# Fitting a minibinder to a Sorangium phenazine biosynthesis protein

The surface this binder covers is built mostly from helices, with a loop and a short stretch of strand. It offers leucines and aromatic rings, glycines that leave the backbone exposed, and several charged side chains. It belongs to a phenazine biosynthesis protein from Sorangium, and the binder is a 64-residue design with two helices.

Target sequence: MDHRSPQSPPHASPQSPPLDAAQALDALLSLVGRDLERWLDLFADDAIVEFPYAPALGAPALLEGKAAIRGHFEGILERFRDLSFRGVRRYLTTDPDVALAELHGSAVILPAGTRYEQDYVLLIATRDGKVVRYREYWNPAAVLEAFGRDLYTHVDAPAGASTDAPANAPSSADRAVTR

Starting binder: MSEKERREALEYVKAELKYLRQMAEQADELAEKNPDNYELIAFAQSNFLFRLIRLIRFIARMAR

Folding the sequences together gives this model.
């Protein structure tokens, strides 16, 4: 490795350096539920999303590519109101392209209005300032508890409702009226 | 509908069909492993049905 230039940044690019994984993780948390398009712009075109515990609820553990990621998260986020995170703890890794964090999320789940509380572990990997891997661990029991058993609720969903329940089903206490 | 909008809609449908296939496979595997847990099986089936209905509504809207 040859170092022959001054310590100042290179002149070839007027833009900031690419995000490292910790910066990308912070951006992901700041945008989710607030600006889906900017959230998606953080991902590489070939990114994957992983949900290692989703098969316990009969859902796939892997999404491949931006179209799949958009469809899935757009659908999930339509189910959440007042999504917020707290207790974010970031952990240093030996690889600046890998970041890991623990956090607590809470939301109101539509249409039933039930409270959902979840502890997450997130692992983010980046390449050239874009997220290439987003791995999200969560407790499947918390999903079942918050959403309950609501057979056929979504068959009767009201016209114009944009609810999606990949791993999250609405509570049986409140059903949508058919139009 | 613009060509850009048509291309984006086709990619969305393609991704959703792939996801639905995977959901069906996972739900079947779950049922095989947990044949007496009817509530869990129904939960997984409800998720699949919801996602399918959402896609059907999208396609119907695009066909108009």
């Amino acid at each position: 490795m040859d170092h022959r230039s001054p310590q100042s940044p290179p002149h070839a690019s007027p833009q900031s350096p690419p995000l490292d994984a910790a910066q990308a993780l912070d951006a992901l948390l700041s945008l989710v539920g607030r600006d889906l398009e900017r959230w998606l712009d953080l991902f590489a075109d070939d990114a994957i999303v992983e949900f290692p515990y989703a098969p316990a609820l009969g859902a796939p553990a892997l999404l491949e590519g931006k179209a799949a990621i958009r469809g899935h998260f757009e659908g999930i986020l339509e189910r959440f109101r007042d999504l917020s995170f707290r207790g974010v703890r970031r952990y240093l890794t030996t690889d600046p392209d890998v970041a890991l964090a623990e956090l607590h999320g809470s939301a109101v789940i539509l249409p039933a209005g039930t409270r959902y509380e979840q502890d997450y572990v997130l692992l983010i990997a980046t390449r050239d300032g874009k997220v290439v891997r987003y791995r999200e661990y969560w407790n499947p029991a918390a999903v079942l508890e918050a959403f309950g058993r609501d057979l056929y609720t979504h068959v009767d969903a009201p016209a114009g409702a944009s609810t999606d329940a990949p791993a999250n089903a609405p509570s049986s206490a409140d059903r949508a009226v058919t139009r | 509908m613009s060509e850009k909008e048509r291309r984006e809609a086709l990619e969305y449908v393609k991704a959703e069909l792939k996801y639905l296939r995977q959901m069906a496979e996972q739900a079947d595997e779950l049922a095989e492993k947990n044949p007496d847990n009817y509530e869990l099986i129904a939960f997984a089936q409800s998720n699949f049905l919801f996602r399918l209905i959402r896609l059907i509504r999208f396609i119907a809207r695009m066909a108009r």

All structures and binding effects here are computed estimates, untested by experiment. Each variant is made from the template, meaning the best design so far, and compared with it. Substitutions always refer to the binder.

## F43->Y and I53->M

The first variant combines F43->Y and I53->M, and its modeled binding appears unaffected. Y43 lies against the target's L57, L144 and F147 just as phenylalanine does, so this hydrophobic patch seems to tolerate a hydroxyl. M53 gives up the isoleucine's contact with target H154 and V155 at no evident net cost.

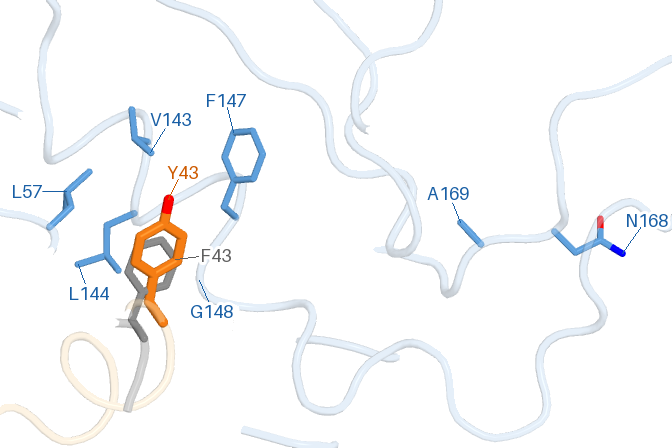
F43->Y near target L57, L144 and F147, with the old side chain gray, the new one orange and target residues blue. The close-ups each come from a single predicted structure, whose polar contacts are dashed; the text counts only contacts that most of the models share.

## E39->T and R54->Y

The E39->T, R54->Y variant underperforms the template in predicted binding. On helix 2, R54 forms salt bridges with the target's E74 and E78. Tyrosine still reaches both and hydrogen-bonds to E78, but it cannot offset their charge. That is a plausible cause, although T39, which grazes target L144 and L151, may contribute.

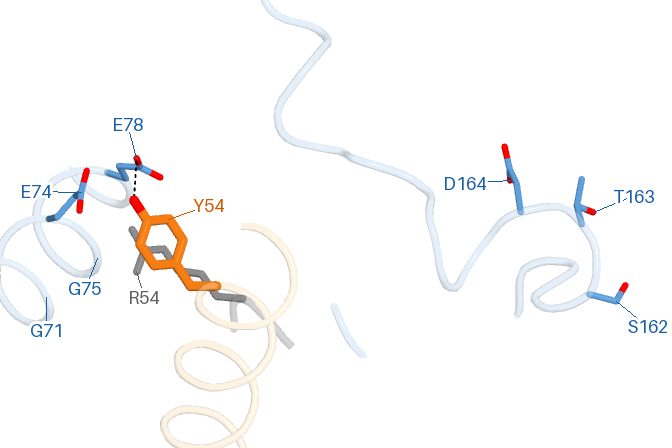
R54->Y beside target E74, G75 and E78.

## Y38->K

Predicted binding with Y38->K trails the template's. Neither residue holds a steady contact with the target from this helix 2 position, yet the binder adopts a different pose. The contacts do not explain the loss.

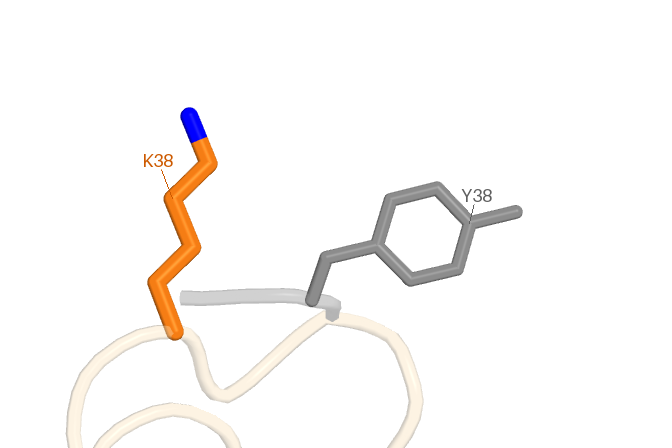
Y38->K with the old binder overlaid on the new pose and no target residue close enough to draw.

## E39->A and I53->T

Together, E39->A and I53->T do not appreciably alter the modeled association. Position 39 makes no lasting contact before or after. T53 lets go of target H154 and V155, and the binder's F50 also leaves H154. As with methionine, the isoleucine's packing looks dispensable.

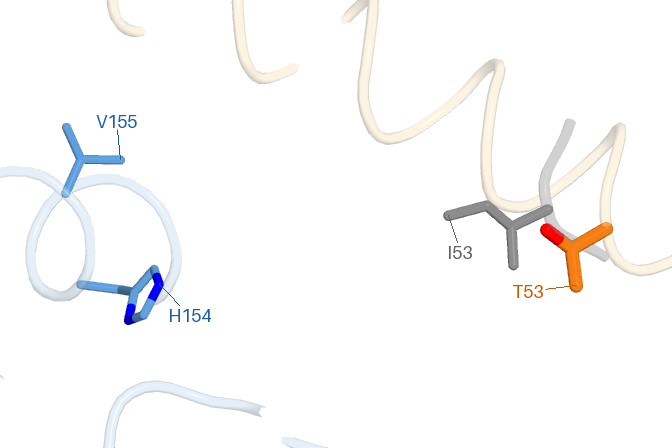
I53->T near target H154 and V155.

## L30->I and R54->Y

Pairing L30->I with R54->Y seems to diminish predicted affinity sharply. No reliable pose emerges, so the new contacts are unknown. In the template, L30 on helix 1 rests on the target's L57 and G58. Isoleucine branches closer to the backbone and may fit there poorly, while R54's salt bridges are again sacrificed. The two effects cannot be separated.

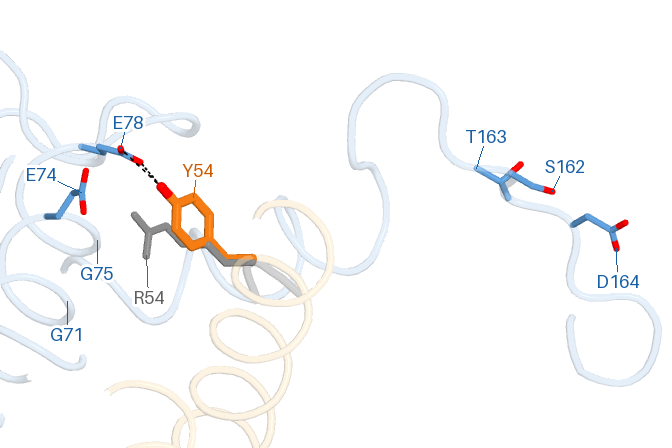
R54->Y with target E74, G75 and E78.

## A27->D and L40->M

Relative to the template, A27->D with L40->M is predicted to strongly disfavor complex formation, and the binder cannot be placed with confidence. A27 originally brushes target G58, while L40 sits against target L57 and L144. A charge beside this nonpolar region could be costly, as could trading leucine for a more flexible chain.

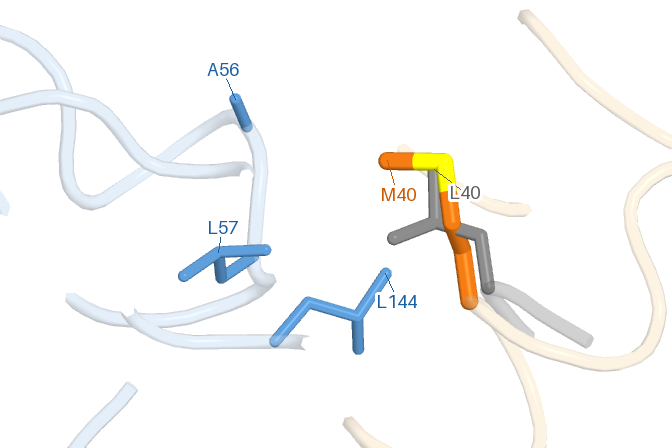
L40->M near target A56, L57 and L144.

## S46->D and R57->A

Modeled together, S46->D and R57->A appear to leave binding much as it is. S46, on helix 2, skims the target's D150, Y152 and H154, whereas aspartate settles against L151 in a shifted pose. The binder's position 57 has no stable target contact either way, which may be why its charge is expendable.

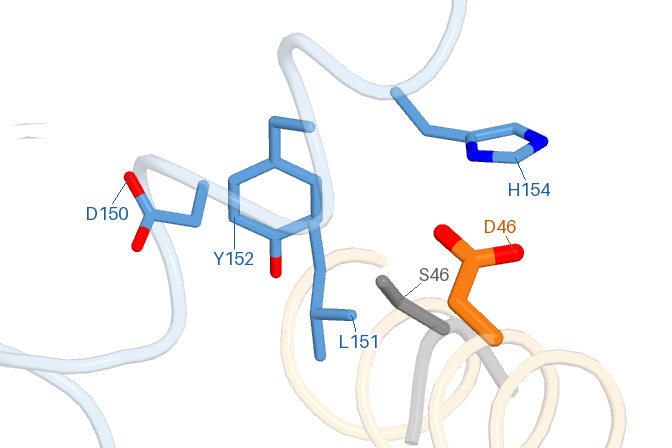
S46->D among target D150, L151, Y152 and H154.

## A15->G and R51->S

The A15->G, R51->S variant falls short of the template's computed binding. Glycine lacks the methyl group that A15 sets against target A67 and A68, and serine loses R51's hydrogen bond to target H72. The pose shifts, and the binder's L40 parts from target L144. Either shortened side chain could be responsible, and glycine may also loosen helix 1.

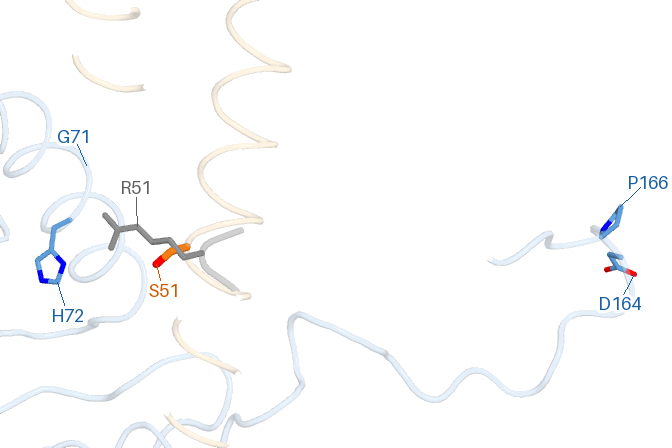
R51->S near target G71 and H72.

## S46->N and N47->L

Predicted binding with S46->N and N47->L resembles the template's. As the pose shifts, N46 meets target L151, much as aspartate does. Position 47 swaps a glancing contact with target P166 and A167 for packing on T178, near the chain's end, with no apparent net benefit.

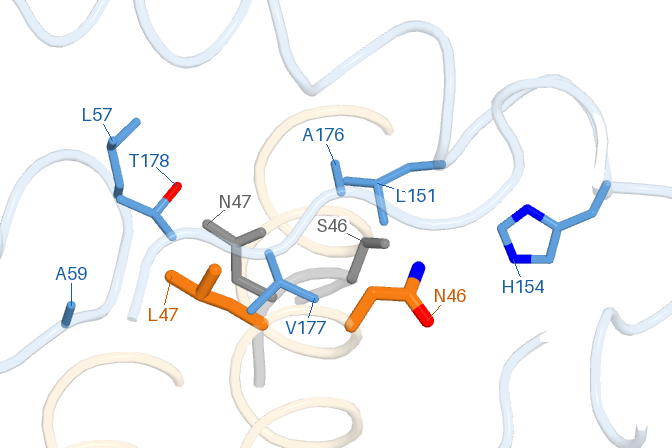
N47->L and S46->N with target L151, H154 and T178.

## L40->Q and A44->E

L40->Q with A44->E greatly weakens the modeled association, leaving no trustworthy pose. In the template, both helix 2 residues face the target's L57, with L40 packed against it and A44 just within reach. Polar replacements probably suit this greasy surface badly, though neither is tested alone.

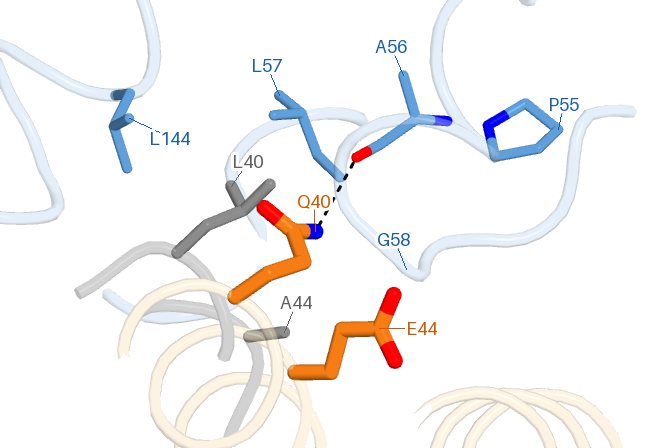
L40->Q and A44->E near target L57, G58 and L144.

## A15->L

On its own, A15->L seems to reduce predicted affinity drastically. The modeling finds no convincing pose. Alanine fits against the target's A67 and A68, where the helices approach closely, and leucine probably needs more room than they allow. Alongside the glycine variant, this suggests that a methyl group is about the size this spot takes.

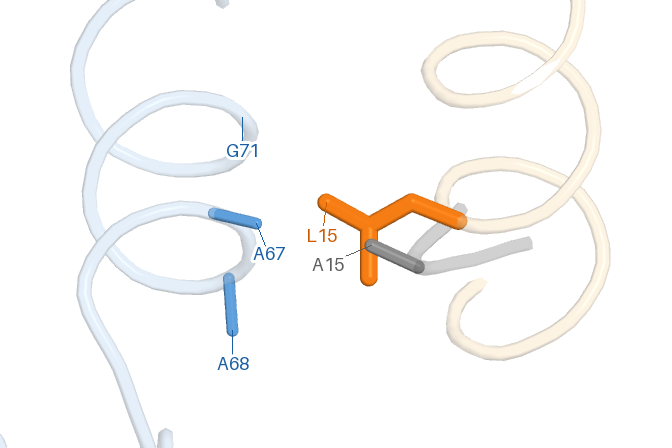
A15->L facing target A67, A68 and G71.

## E16->M and Q26->N

E16->M with Q26->N is predicted to favor complex formation. On helix 1, E16 only grazes target G71, while methionine lays a nonpolar chain across A68 and G71. The shorter N26 gives up packing on target P55, stays on G58 and hydrogen-bonds to the backbone of A59.

Elsewhere, the binder's Y12 gains contact with target R70 and a hydrogen bond to E74, and its F50 reaches target G75, though its L40 leaves target L144. Either substitution could drive the gain, and both enter the template.

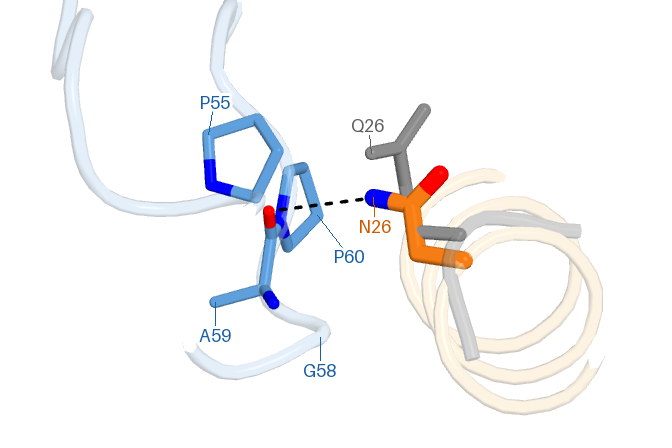
Q26->N beside target P55, G58, A59 and P60.

## F50->Y

Here the modeled substitution is F50->Y, and it appears to enhance binding. Tyrosine keeps the ring's packing on target G75, R79 and H154, and adds hydrogen bonds to E78 and the backbone of G75, plus one from its own backbone to H154. The binder's R51 loses its bond to target H72. The likely benefit is a hydroxyl placed where polar partners await it. Y50 is carried forward.

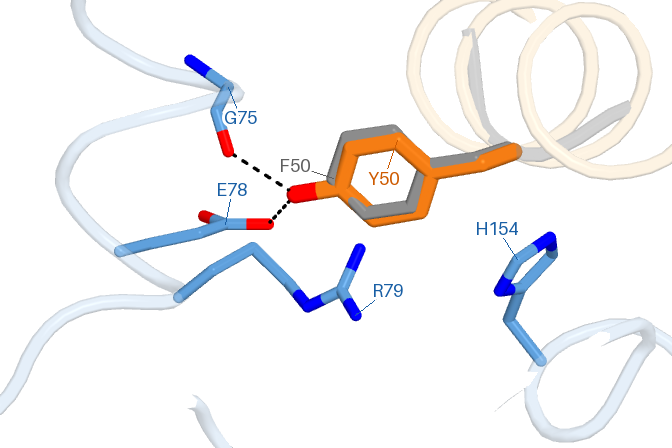
F50->Y among target G75, E78, R79 and H154.

## L30->W and S46->M

The L30->W, S46->M variant underperforms the template by a wide margin in predicted binding. Tryptophan keeps the leucine's contacts with target A56 and G58 but loses L57. By now S46 hydrogen-bonds to target Y152 and H154, and methionine retains only the packing on L151.

The binder's A42, F43 and Y50 also lose contacts along this target stretch, which R51's new contacts with target H72 and I76 evidently do not make up for. Extra bulk at either site may unseat the helices.

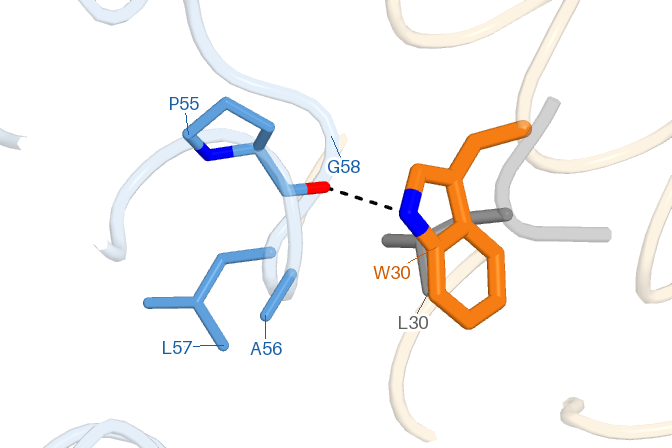
L30->W near target A56, L57 and G58.

## N47->E and L49->E

Predicted binding with N47->E and L49->E surpasses the template's. N47 only brushes target A59, while glutamate forms a salt bridge with R79. E49 abandons the leucine's packing on target Y152 and V155, and the hydrogen bonds from the binder's S46 and Y50 to the Y152–H154 stretch disappear too. The new charge pair may outweigh those losses, but its share is not isolated. Both glutamates join the template.

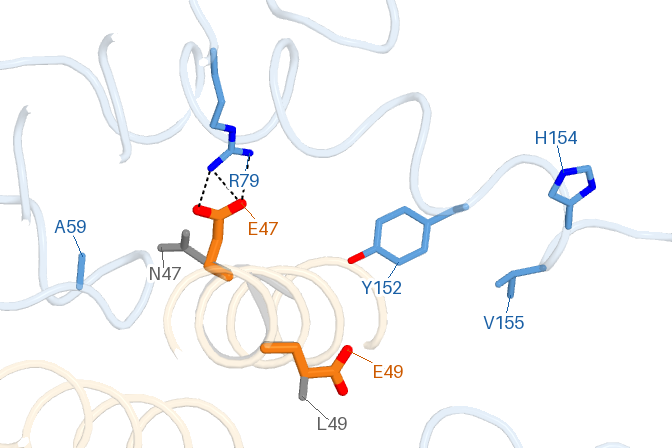
L49->E and N47->E with target R79, Y152, H154 and V155.

## N37->D and Y38->K

Combining N37->D with Y38->K leaves the modeled association essentially unchanged. The positions lie where the binder's loop enters helix 2, and neither steadily touches the target before or after. The earlier penalty with K38 does not recur, perhaps because of the neighboring aspartate or the updated template.

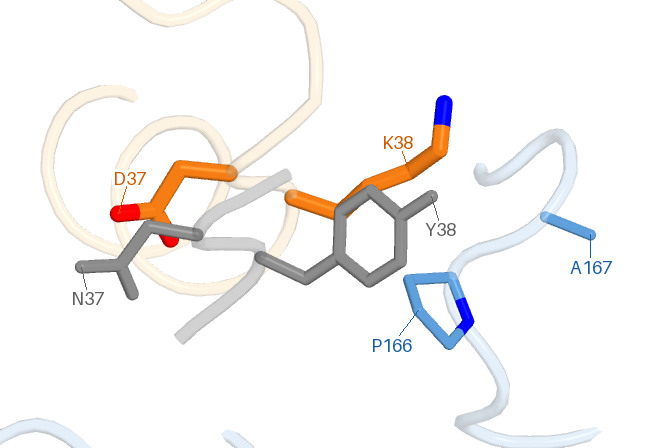
Y38->K and N37->D with target P166 and A167.

## E29->K

E29->K seems to leave predicted affinity intact. Neither side chain engages the target from this helix 1 position, so the reversed charge presumably has little to act on.

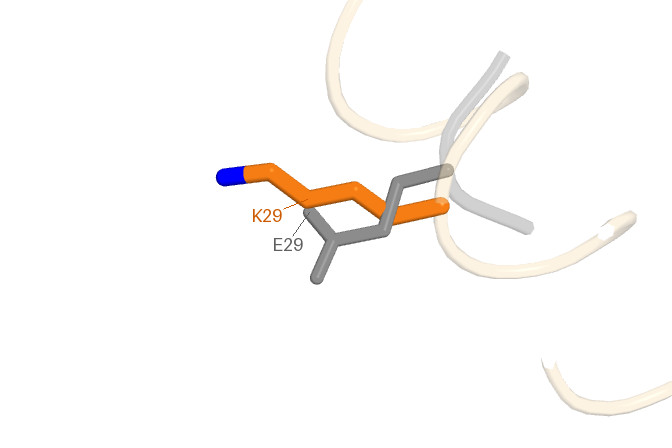
E29->K, with no target residue near enough to draw.

## A63->S

A63->S appears to have little effect on modeled complex formation. This site at the end of helix 2 stays clear of the target. Elsewhere, the binder's S46 regains its hydrogen bond to target Y152 and its I53 touches target H154, without a clear payoff.

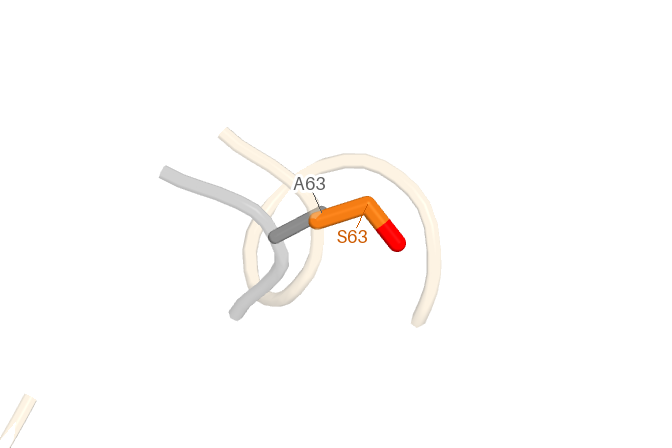
A63->S, with no target residue in drawing range.

## What this target wants from a binder

The best design carries E16->M, Q26->N, N47->E, L49->E and F50->Y. It is predicted to bind far better than the starting binder, with a confidently modeled interface.

Final binder: MSEKERREALEYVKAMLKYLRQMAENADELAEKNPDNYELIAFAQSEFEYRLIRLIRFIARMAR

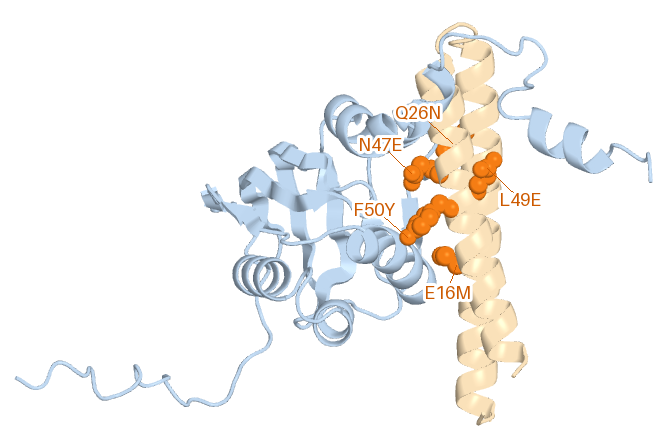
The final complex, with the target pale blue, the binder pale orange and side chains that differ from the start as orange spheres.

On helix 1, the predictions favor a small alanine at 15, against target A67 and A68. They also favor the pairing of nonpolar M16, over target G71, with N26, bonded to the target's loop backbone. The binder's Y12, K18 and Y19 supply polar links to target E74, E64 and H72 respectively, though they are never varied.

Around the target's L57, the models favor leucines at binder positions 30 and 40 and an aromatic ring at 43. Farther along helix 2, they favor complementary polar chemistry: E47 for target R79, Y50 for target G75 and E78, and R54 for target E74 and E78. The binder's R51 adds hydrogen bonds to the target backbone at G71 and H72, while its positions 29, 53, 57 and 63 look permissive.

The clearest thing to avoid is bulk at binder position 15. Replacing L30, L40 or R54, or putting acidic residues at 27 or 44, also accompanies weaker predicted binding, although that evidence comes entirely from paired substitutions.